# A nanobody against a Bacteriovorax PF08818 domain protein

The starting design is a nanobody set against the helices and N-terminal strand of a PF08818 domain protein from Bacteriovorax sp. BSW11_IV. All structures and outcomes here are computed predictions about the interface, not measurements.

Target: MPTTFASEDIETKKIEYLLNSIEKSGATFERNGSTHKASEAKGHLAFKLQKATSMFLFFGPKKEIKASEFIEKIASKSSTTGEPYYIITAEGKKELGPWLTEKLKEYSN

Starting design: EVQLVESGGGLVQAGESLRLSCAASGSPLIFSIFGWYRQPPGKQREGVAAIRSDGSLKYAESVKGRFAISKANAKNTVYLQMNSLRPEDTAVYYCKVLILLKQYWGQGTQVTVSS

Structure prediction before any mutation:
Amino acid sequence: MPTTFASEDIETKKIEYLLNSIEKSGATFERNGSTHKASEAKGHLAFKLQKATSMFLFFGPKKEIKASEFIEKIASKSSTTGEPYYIITAEGKKELGPWLTEKLKEYSN
Amino acid sequence: EVQLVESGGGLVQAGESLRLSCAASGSPLIFSIFGWYRQPPGKQREGVAAIRSDGSLKYAESVKGRFAISKANAKNTVYLQMNSLRPEDTAVYYCKVLILLKQYWGQGTQVTVSS
């Protein structure tokens, strides 16, 4: 039987953890003044990441995408308006970037 | 689990054509990018051709105009039509798929182009 090899590095695992943290939060998310449920926020960020990275991952020199770069360049603010993304919890409205940075500290291994 | 099955490699003379195929199977798949790398003898792997989920394409400069990538509707299969083959195209050709952030590679298929 043919053998297929998956390639997954630690930074990719961290990014998956962050996306899953968004979905598991069950929170409401705000993007450019509009609110979205957690699954939609995860989907949007995953799509944005894919658009930004797929060609260079496929054709460029081999290079990992760091979780910090994902937070800074993809998940923190709108490319169109420059406005921060927000997470809305029972405790209030917070910027998404700092929230994800704290979640990244919780990643183990 | 995702599996990639490659076929279509072989030995041909310069100027001839080959068509490679790669079928992805396993759980329902929503790929980000699907395509081909190659590893020439003694060299590092290099990207050859890719198709994104939105249908957009990219080719390495060395193969533009000679190679064409396409995707079969409803089959999770991509094809690489390789025309006007040159000895420099000799390599192990690998299917590669990116599903979200995970990269999957096939086992490779040998393409040898003799003078």

Numbering is sequential along each chain, without an antibody scheme. The binder's Leu4, Gln103 and Trp105 make backbone hydrogen bonds to target Thr4, Ser7 and Phe5. Its Ile33, Tyr37, Ala50 and Lys96 surround target Phe58. In CDR3, Leu101 rests against target Thr12, Ile15 and Leu49.

Each candidate is made from the best design so far, called the parent, and compared with it.

## Ile33Val + Leu101His + Lys102Tyr

Computed binding goes down with Ile33Val + Leu101His + Lys102Tyr. The parent's Ile33 touches target Ser54 and Phe58, Leu101 occupies a largely nonpolar patch, and Lys102 lies against target Glu8. A polar histidine or the lost charge could be responsible, but the candidate has no reliable pose to show which mutation matters.

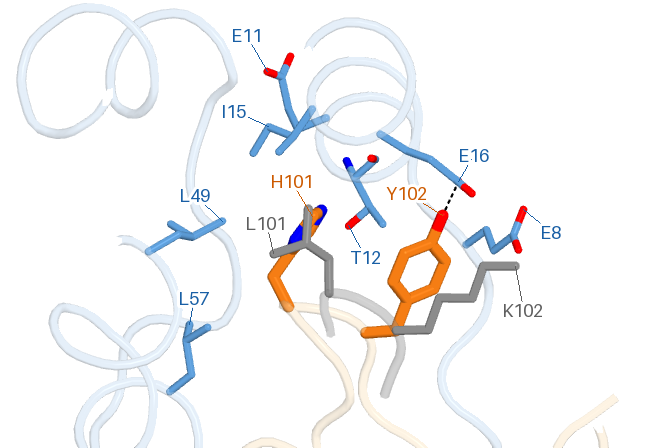
Leu101His + Lys102Tyr near target Glu8, Thr12 and Leu49, with old side chains gray, new ones orange and target residues blue. Each close-up shows one of several predicted models, with close polar atoms joined by dashes; the discussion ignores those that don't recur across predictions.

## Leu101Val

On its own, Leu101Val is expected to hurt. Valine is shorter than leucine and, in this parent, may reach target Thr12, Ile15 and Leu49 less well, though its placement is uncertain.

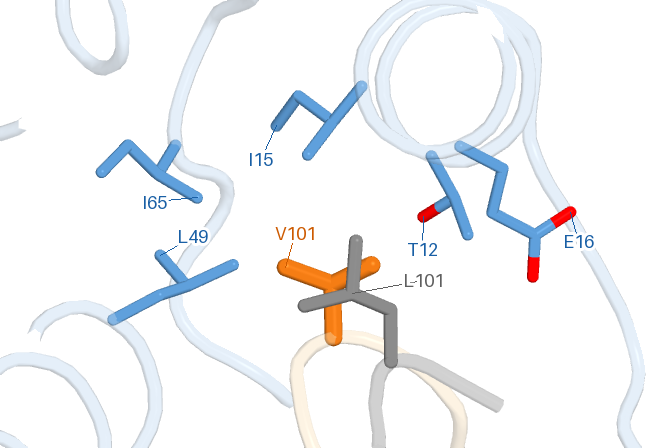
Leu101Val beside target Thr12, Ile15 and Leu49.

## Leu101Pro

Leu101Pro also lowers computed binding. Proline restricts the backbone and removes an amide hydrogen, so it may distort CDR3 at the same patch. No dependable pose confirms this.

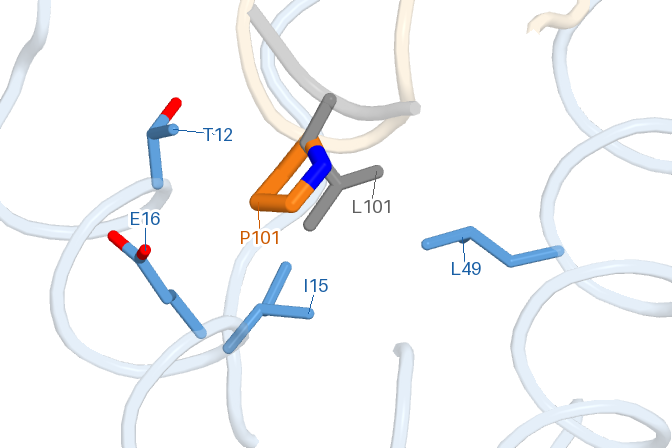
Leu101Pro with target Thr12, Ile15, Glu16 and Leu49.

## Lys58Met

The CDR2 mutation Lys58Met is expected to hurt. The lysine lies against target Met55 and Phe59, neighbors that would seem to suit methionine. The old contacts do not explain the loss, and the new ones are unresolved.

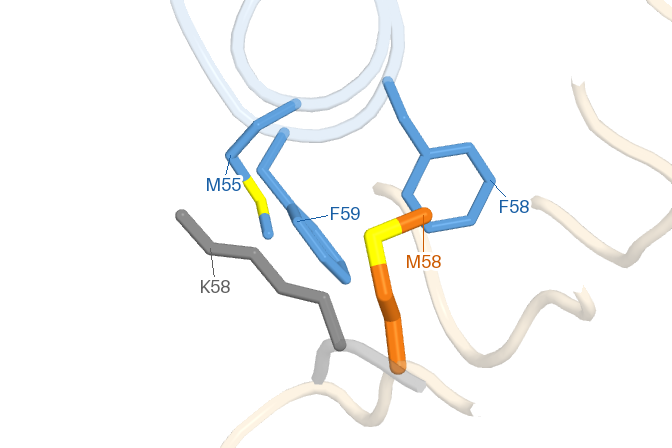
Lys58Met near target Met55, Phe58 and Phe59.

## Ser32Gly + Ile33Met + Leu101Val

With Ser32Gly + Ile33Met + Leu101Val, computed binding falls. The mutations alter CDR1, where it meets target Gln50, Ser54 and Phe58, as well as CDR3. Valine has already hurt this parent alone and may contribute, but the complex is too uncertain to interpret.

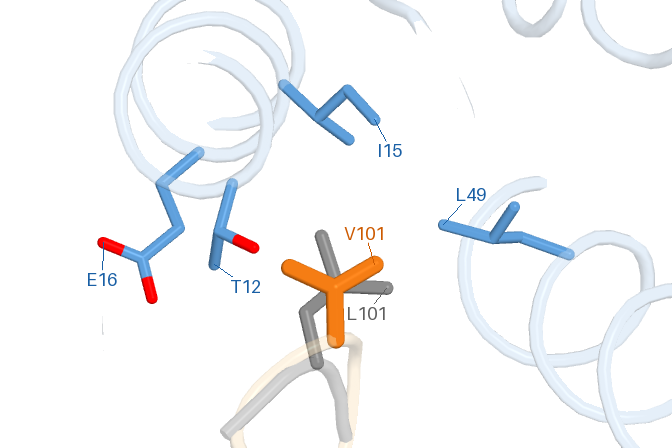
The Leu101Val site among target Thr12, Ile15 and Leu49.

## Asp54Asn

Asp54Asn is expected to hurt binding. The binder's aspartate only grazes target Lys51, yet neutralizing it could remove an attraction that acts over a distance. The asparagine cannot be placed reliably.

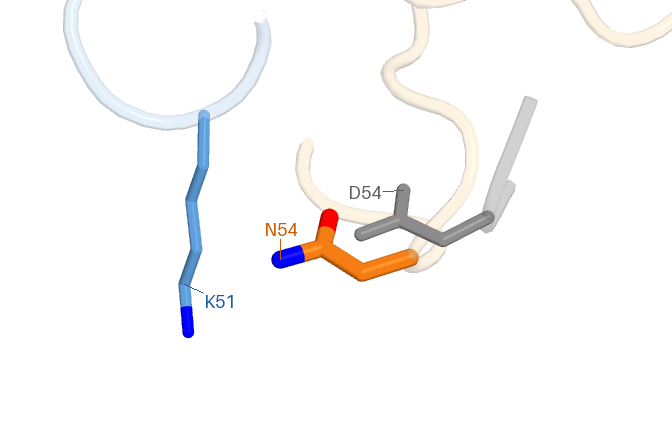
Asp54Asn and target Lys51.

## Ile33Leu + Ala50Gly + Ser53Ile

Computed binding drops for Ile33Leu + Ala50Gly + Ser53Ile. In the parent, Ile33 and Ala50 both touch target Phe58, while Ser53 brushes target Gln50. Reshaping one side chain and deleting another may loosen the fit around the ring, although no trustworthy pose emerges.

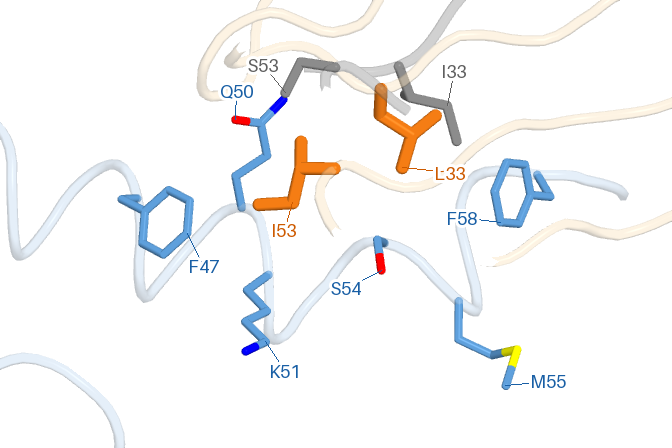
Ile33Leu + Ser53Ile near target Gln50, Ser54 and Phe58.

## Ala50Val + Leu101Phe + Lys102Glu

Together, Ala50Val + Leu101Phe + Lys102Glu are expected to hurt. Two packed side chains grow, and a negative charge replaces the lysine beside target Glu8. Crowding and repulsion are both plausible, but the new arrangement is unclear.

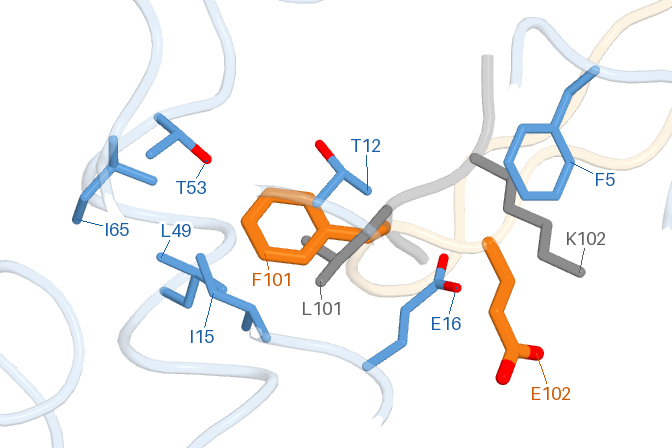
Leu101Phe + Lys102Glu with target Thr12, Ile15, Glu16 and Leu49.

## Ser32Gly + Ile33Met + Leu101Ile

Ser32Gly + Ile33Met + Leu101Ile leaves computed binding about level. Met33 adds contact with target Met55, Ile101 keeps leucine's partners and adds target Leu57, and Gly32 largely loses touch with target Gln50. The earlier triple with valine differs only at position 101, so isoleucine appears to suit this setting better. The starting design remains the parent.

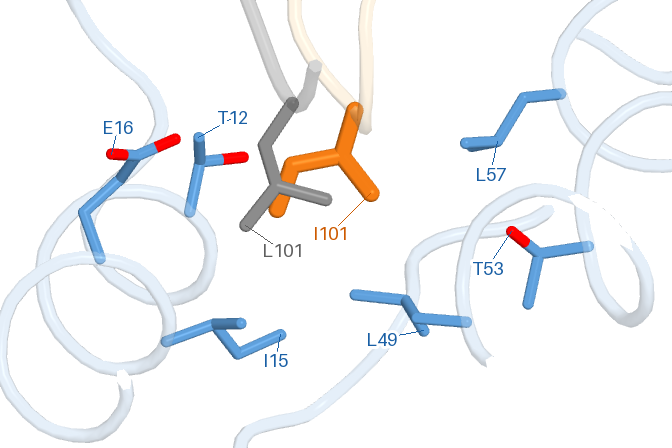
Leu101Ile among target Thr12, Ile15, Leu49 and Leu57.

## Ile33Met

On its own, Ile33Met is expected to help, and this candidate becomes the parent. Methionine keeps the contacts with target Ser54 and Phe58 and also reaches Phe59. Its long, flexible side chain probably adapts well to the two rings.

Elsewhere, binder Lys96 gains a hydrogen bond to the backbone of target Phe58, and Leu100 picks up target Leu49. Binder Arg52 no longer sits close to the like charge of target Lys51.

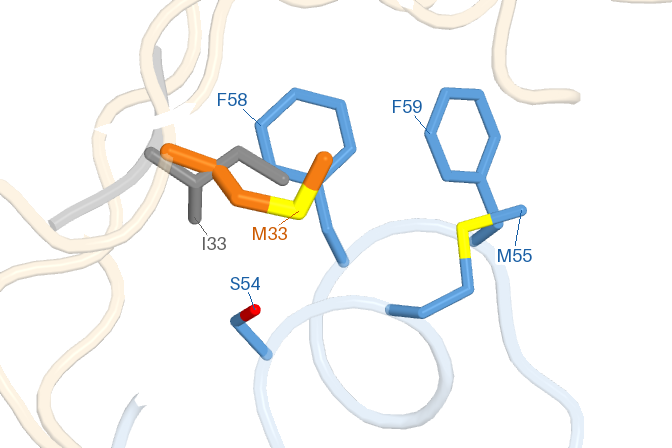
Ile33Met beside target Ser54, Met55, Phe58 and Phe59.

## Ala50Leu + Ser53Gln + Lys102Tyr

Computed binding goes down sharply with Ala50Leu + Ser53Gln + Lys102Tyr. In this parent, Ser53 hydrogen-bonds to target Gln50 and Lys102 forms a salt bridge with target Glu8. Tyrosine cannot keep that bridge, and leucine may crowd target Phe58 and Phe59. Without a credible pose, these causes remain inferences.

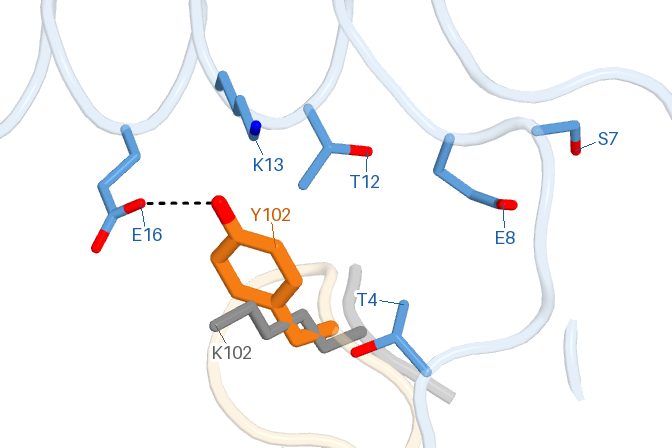
Lys102Tyr near target Ser7, Glu8 and Glu16.

## Ile30Leu + Phe34Arg + Leu101Val

Ile30Leu + Phe34Arg + Leu101Val raises computed binding, and all three mutations carry forward. Position 30, previously without a steady partner, makes a backbone hydrogen bond to target Gln50. Arg34, like the phenylalanine, hardly meets target Phe58. Val101 trades target Ile15 for Leu57 while keeping Thr12, Leu49 and Ile65. Binder Gln103 gains a hydrogen bond to the backbone of target Lys63, and Lys102 loses its packing against Glu8 but retains the salt bridge.

Valine is expected to hurt the starting design, so either its effect depends on context or its companions outweigh it.

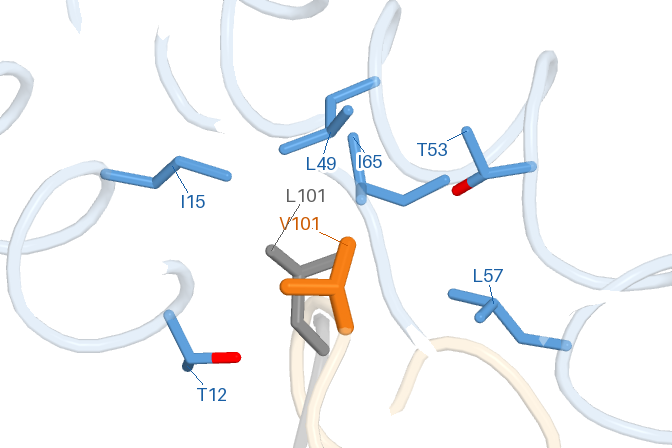
Leu101Val with target Thr12, Ile15, Leu49, Leu57 and Ile65.

## Leu30Phe

Leu30Phe is expected to make little difference, and the parent stays. The backbone hydrogen bond to target Gln50 disappears, but binder Ser32 gains a hydrogen bond to that residue, which may compensate. The larger side chain finds no substantial contact.

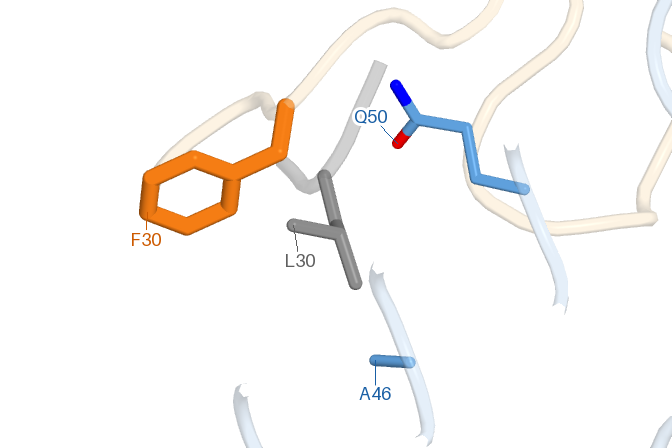
Leu30Phe near target Ala46 and Gln50.

## Lys96Asp + Lys102Leu + Tyr104Leu

Lys96Asp + Lys102Leu + Tyr104Leu is expected to hurt badly. The parent's Lys96 hydrogen-bonds to the backbone of target Leu57 and Phe58, Lys102 pairs with target Glu8, and Tyr104 covers target Thr4 and Ala6. Aspartate cannot donate those hydrogen bonds, and leucine offers neither charge nor ring. Several anchors probably fail together, though the candidate cannot be positioned with confidence.

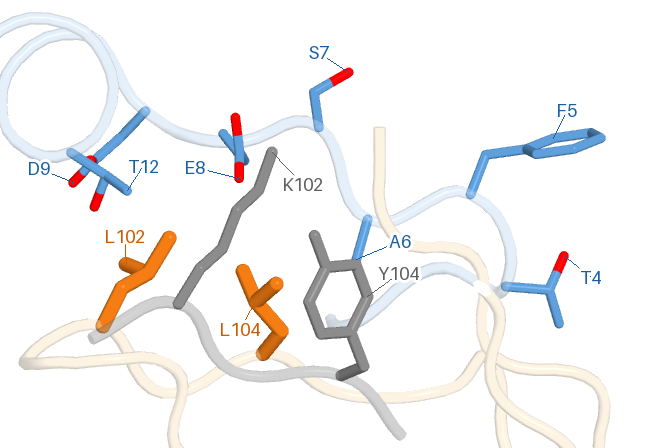
Lys102Leu + Tyr104Leu along target Thr4, Ala6 and Glu8.

## Ser32Gly + Leu98Ile + Lys102Arg

Computed binding goes up with Ser32Gly + Leu98Ile + Lys102Arg, making this the parent. Arg102 keeps the salt bridge to target Glu8, adds another to Glu16, hydrogen-bonds to the Ser7 backbone and rests on Thr12. Ile98 retains target Ser54, Leu57 and Phe58, while Gly32 only skims Gln50 and Ser54. Binder Gln107 gains a backbone hydrogen bond with target Thr3.

Arginine's broad charged group can engage several partners at once and may explain the gain, but no candidate isolates it.

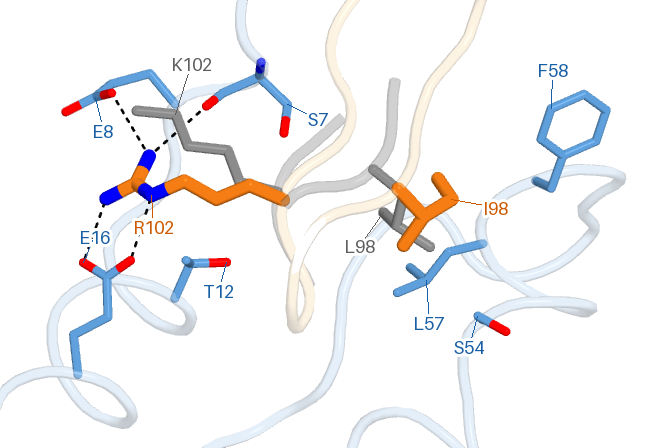
Lys102Arg + Leu98Ile with target Ser7, Glu8, Glu16, Leu57 and Phe58.

## Arg52Ala + Leu100Gly + Tyr104His

For Arg52Ala + Leu100Gly + Tyr104His, computed binding falls steeply. The parent's Arg52 has no steady contact, but Leu100 lies against target Leu19, Ala46 and Leu49, and Tyr104 against Thr4 and Ala6. Glycine removes a nonpolar side chain and histidine supplies a smaller ring. Lost packing is a likely cause, with no reliable structure to check it against.

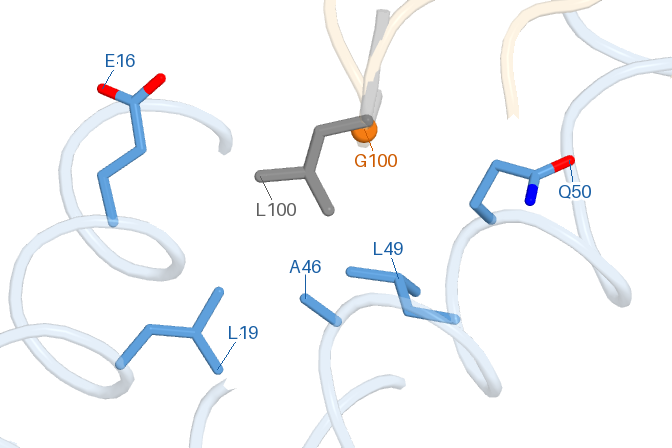
Leu100Gly, laid onto the parent's pose, near target Leu19, Ala46 and Leu49.

## The resulting design

The best design carries Ile30Leu + Ser32Gly + Ile33Met + Phe34Arg + Leu98Ile + Leu101Val + Lys102Arg. Its computed binding is far better than the starting design's, and its interface is predicted with moderate confidence.

Final design: EVQLVESGGGLVQAGESLRLSCAASGSPLLFGMRGWYRQPPGKQREGVAAIRSDGSLKYAESVKGRFAISKANAKNTVYLQMNSLRPEDTAVYYCKVIILVRQYWGQGTQVTVSS

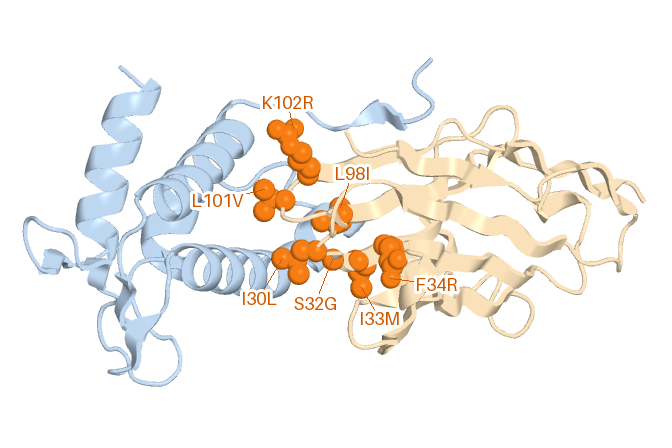
The whole final complex, with the target pale blue, the binder pale orange and side chains changed from the start as orange spheres.

## What the predictions favor

Around target Phe58 and Phe59, the predictions favor flexible nonpolar packing from binder Met33, the only mutation expected to help when tried alone. Ala50, Lys58 and Ile98 add to this packing, while Tyr37 and Lys96 hydrogen-bond to the target backbone.

In CDR3, they favor aliphatic side chains at 100 and 101 against the patch around target Leu49, with the choice at 101 apparently depending on context. Position 102 suits a positive charge, and arginine there reaches both target Glu8 and Glu16. Binder Tyr104 and the backbones of Leu4, Gln103, Trp105 and Gln107 hold the target's N-terminal stretch.

Single mutations in the starting design argue against Leu101Pro, Lys58Met, Asp54Asn and unaccompanied Leu101Val. Combined mutations give less direct reasons to avoid resizing Ala50, removing the positive charge at 96 or 102, or shrinking Leu100 or Tyr104.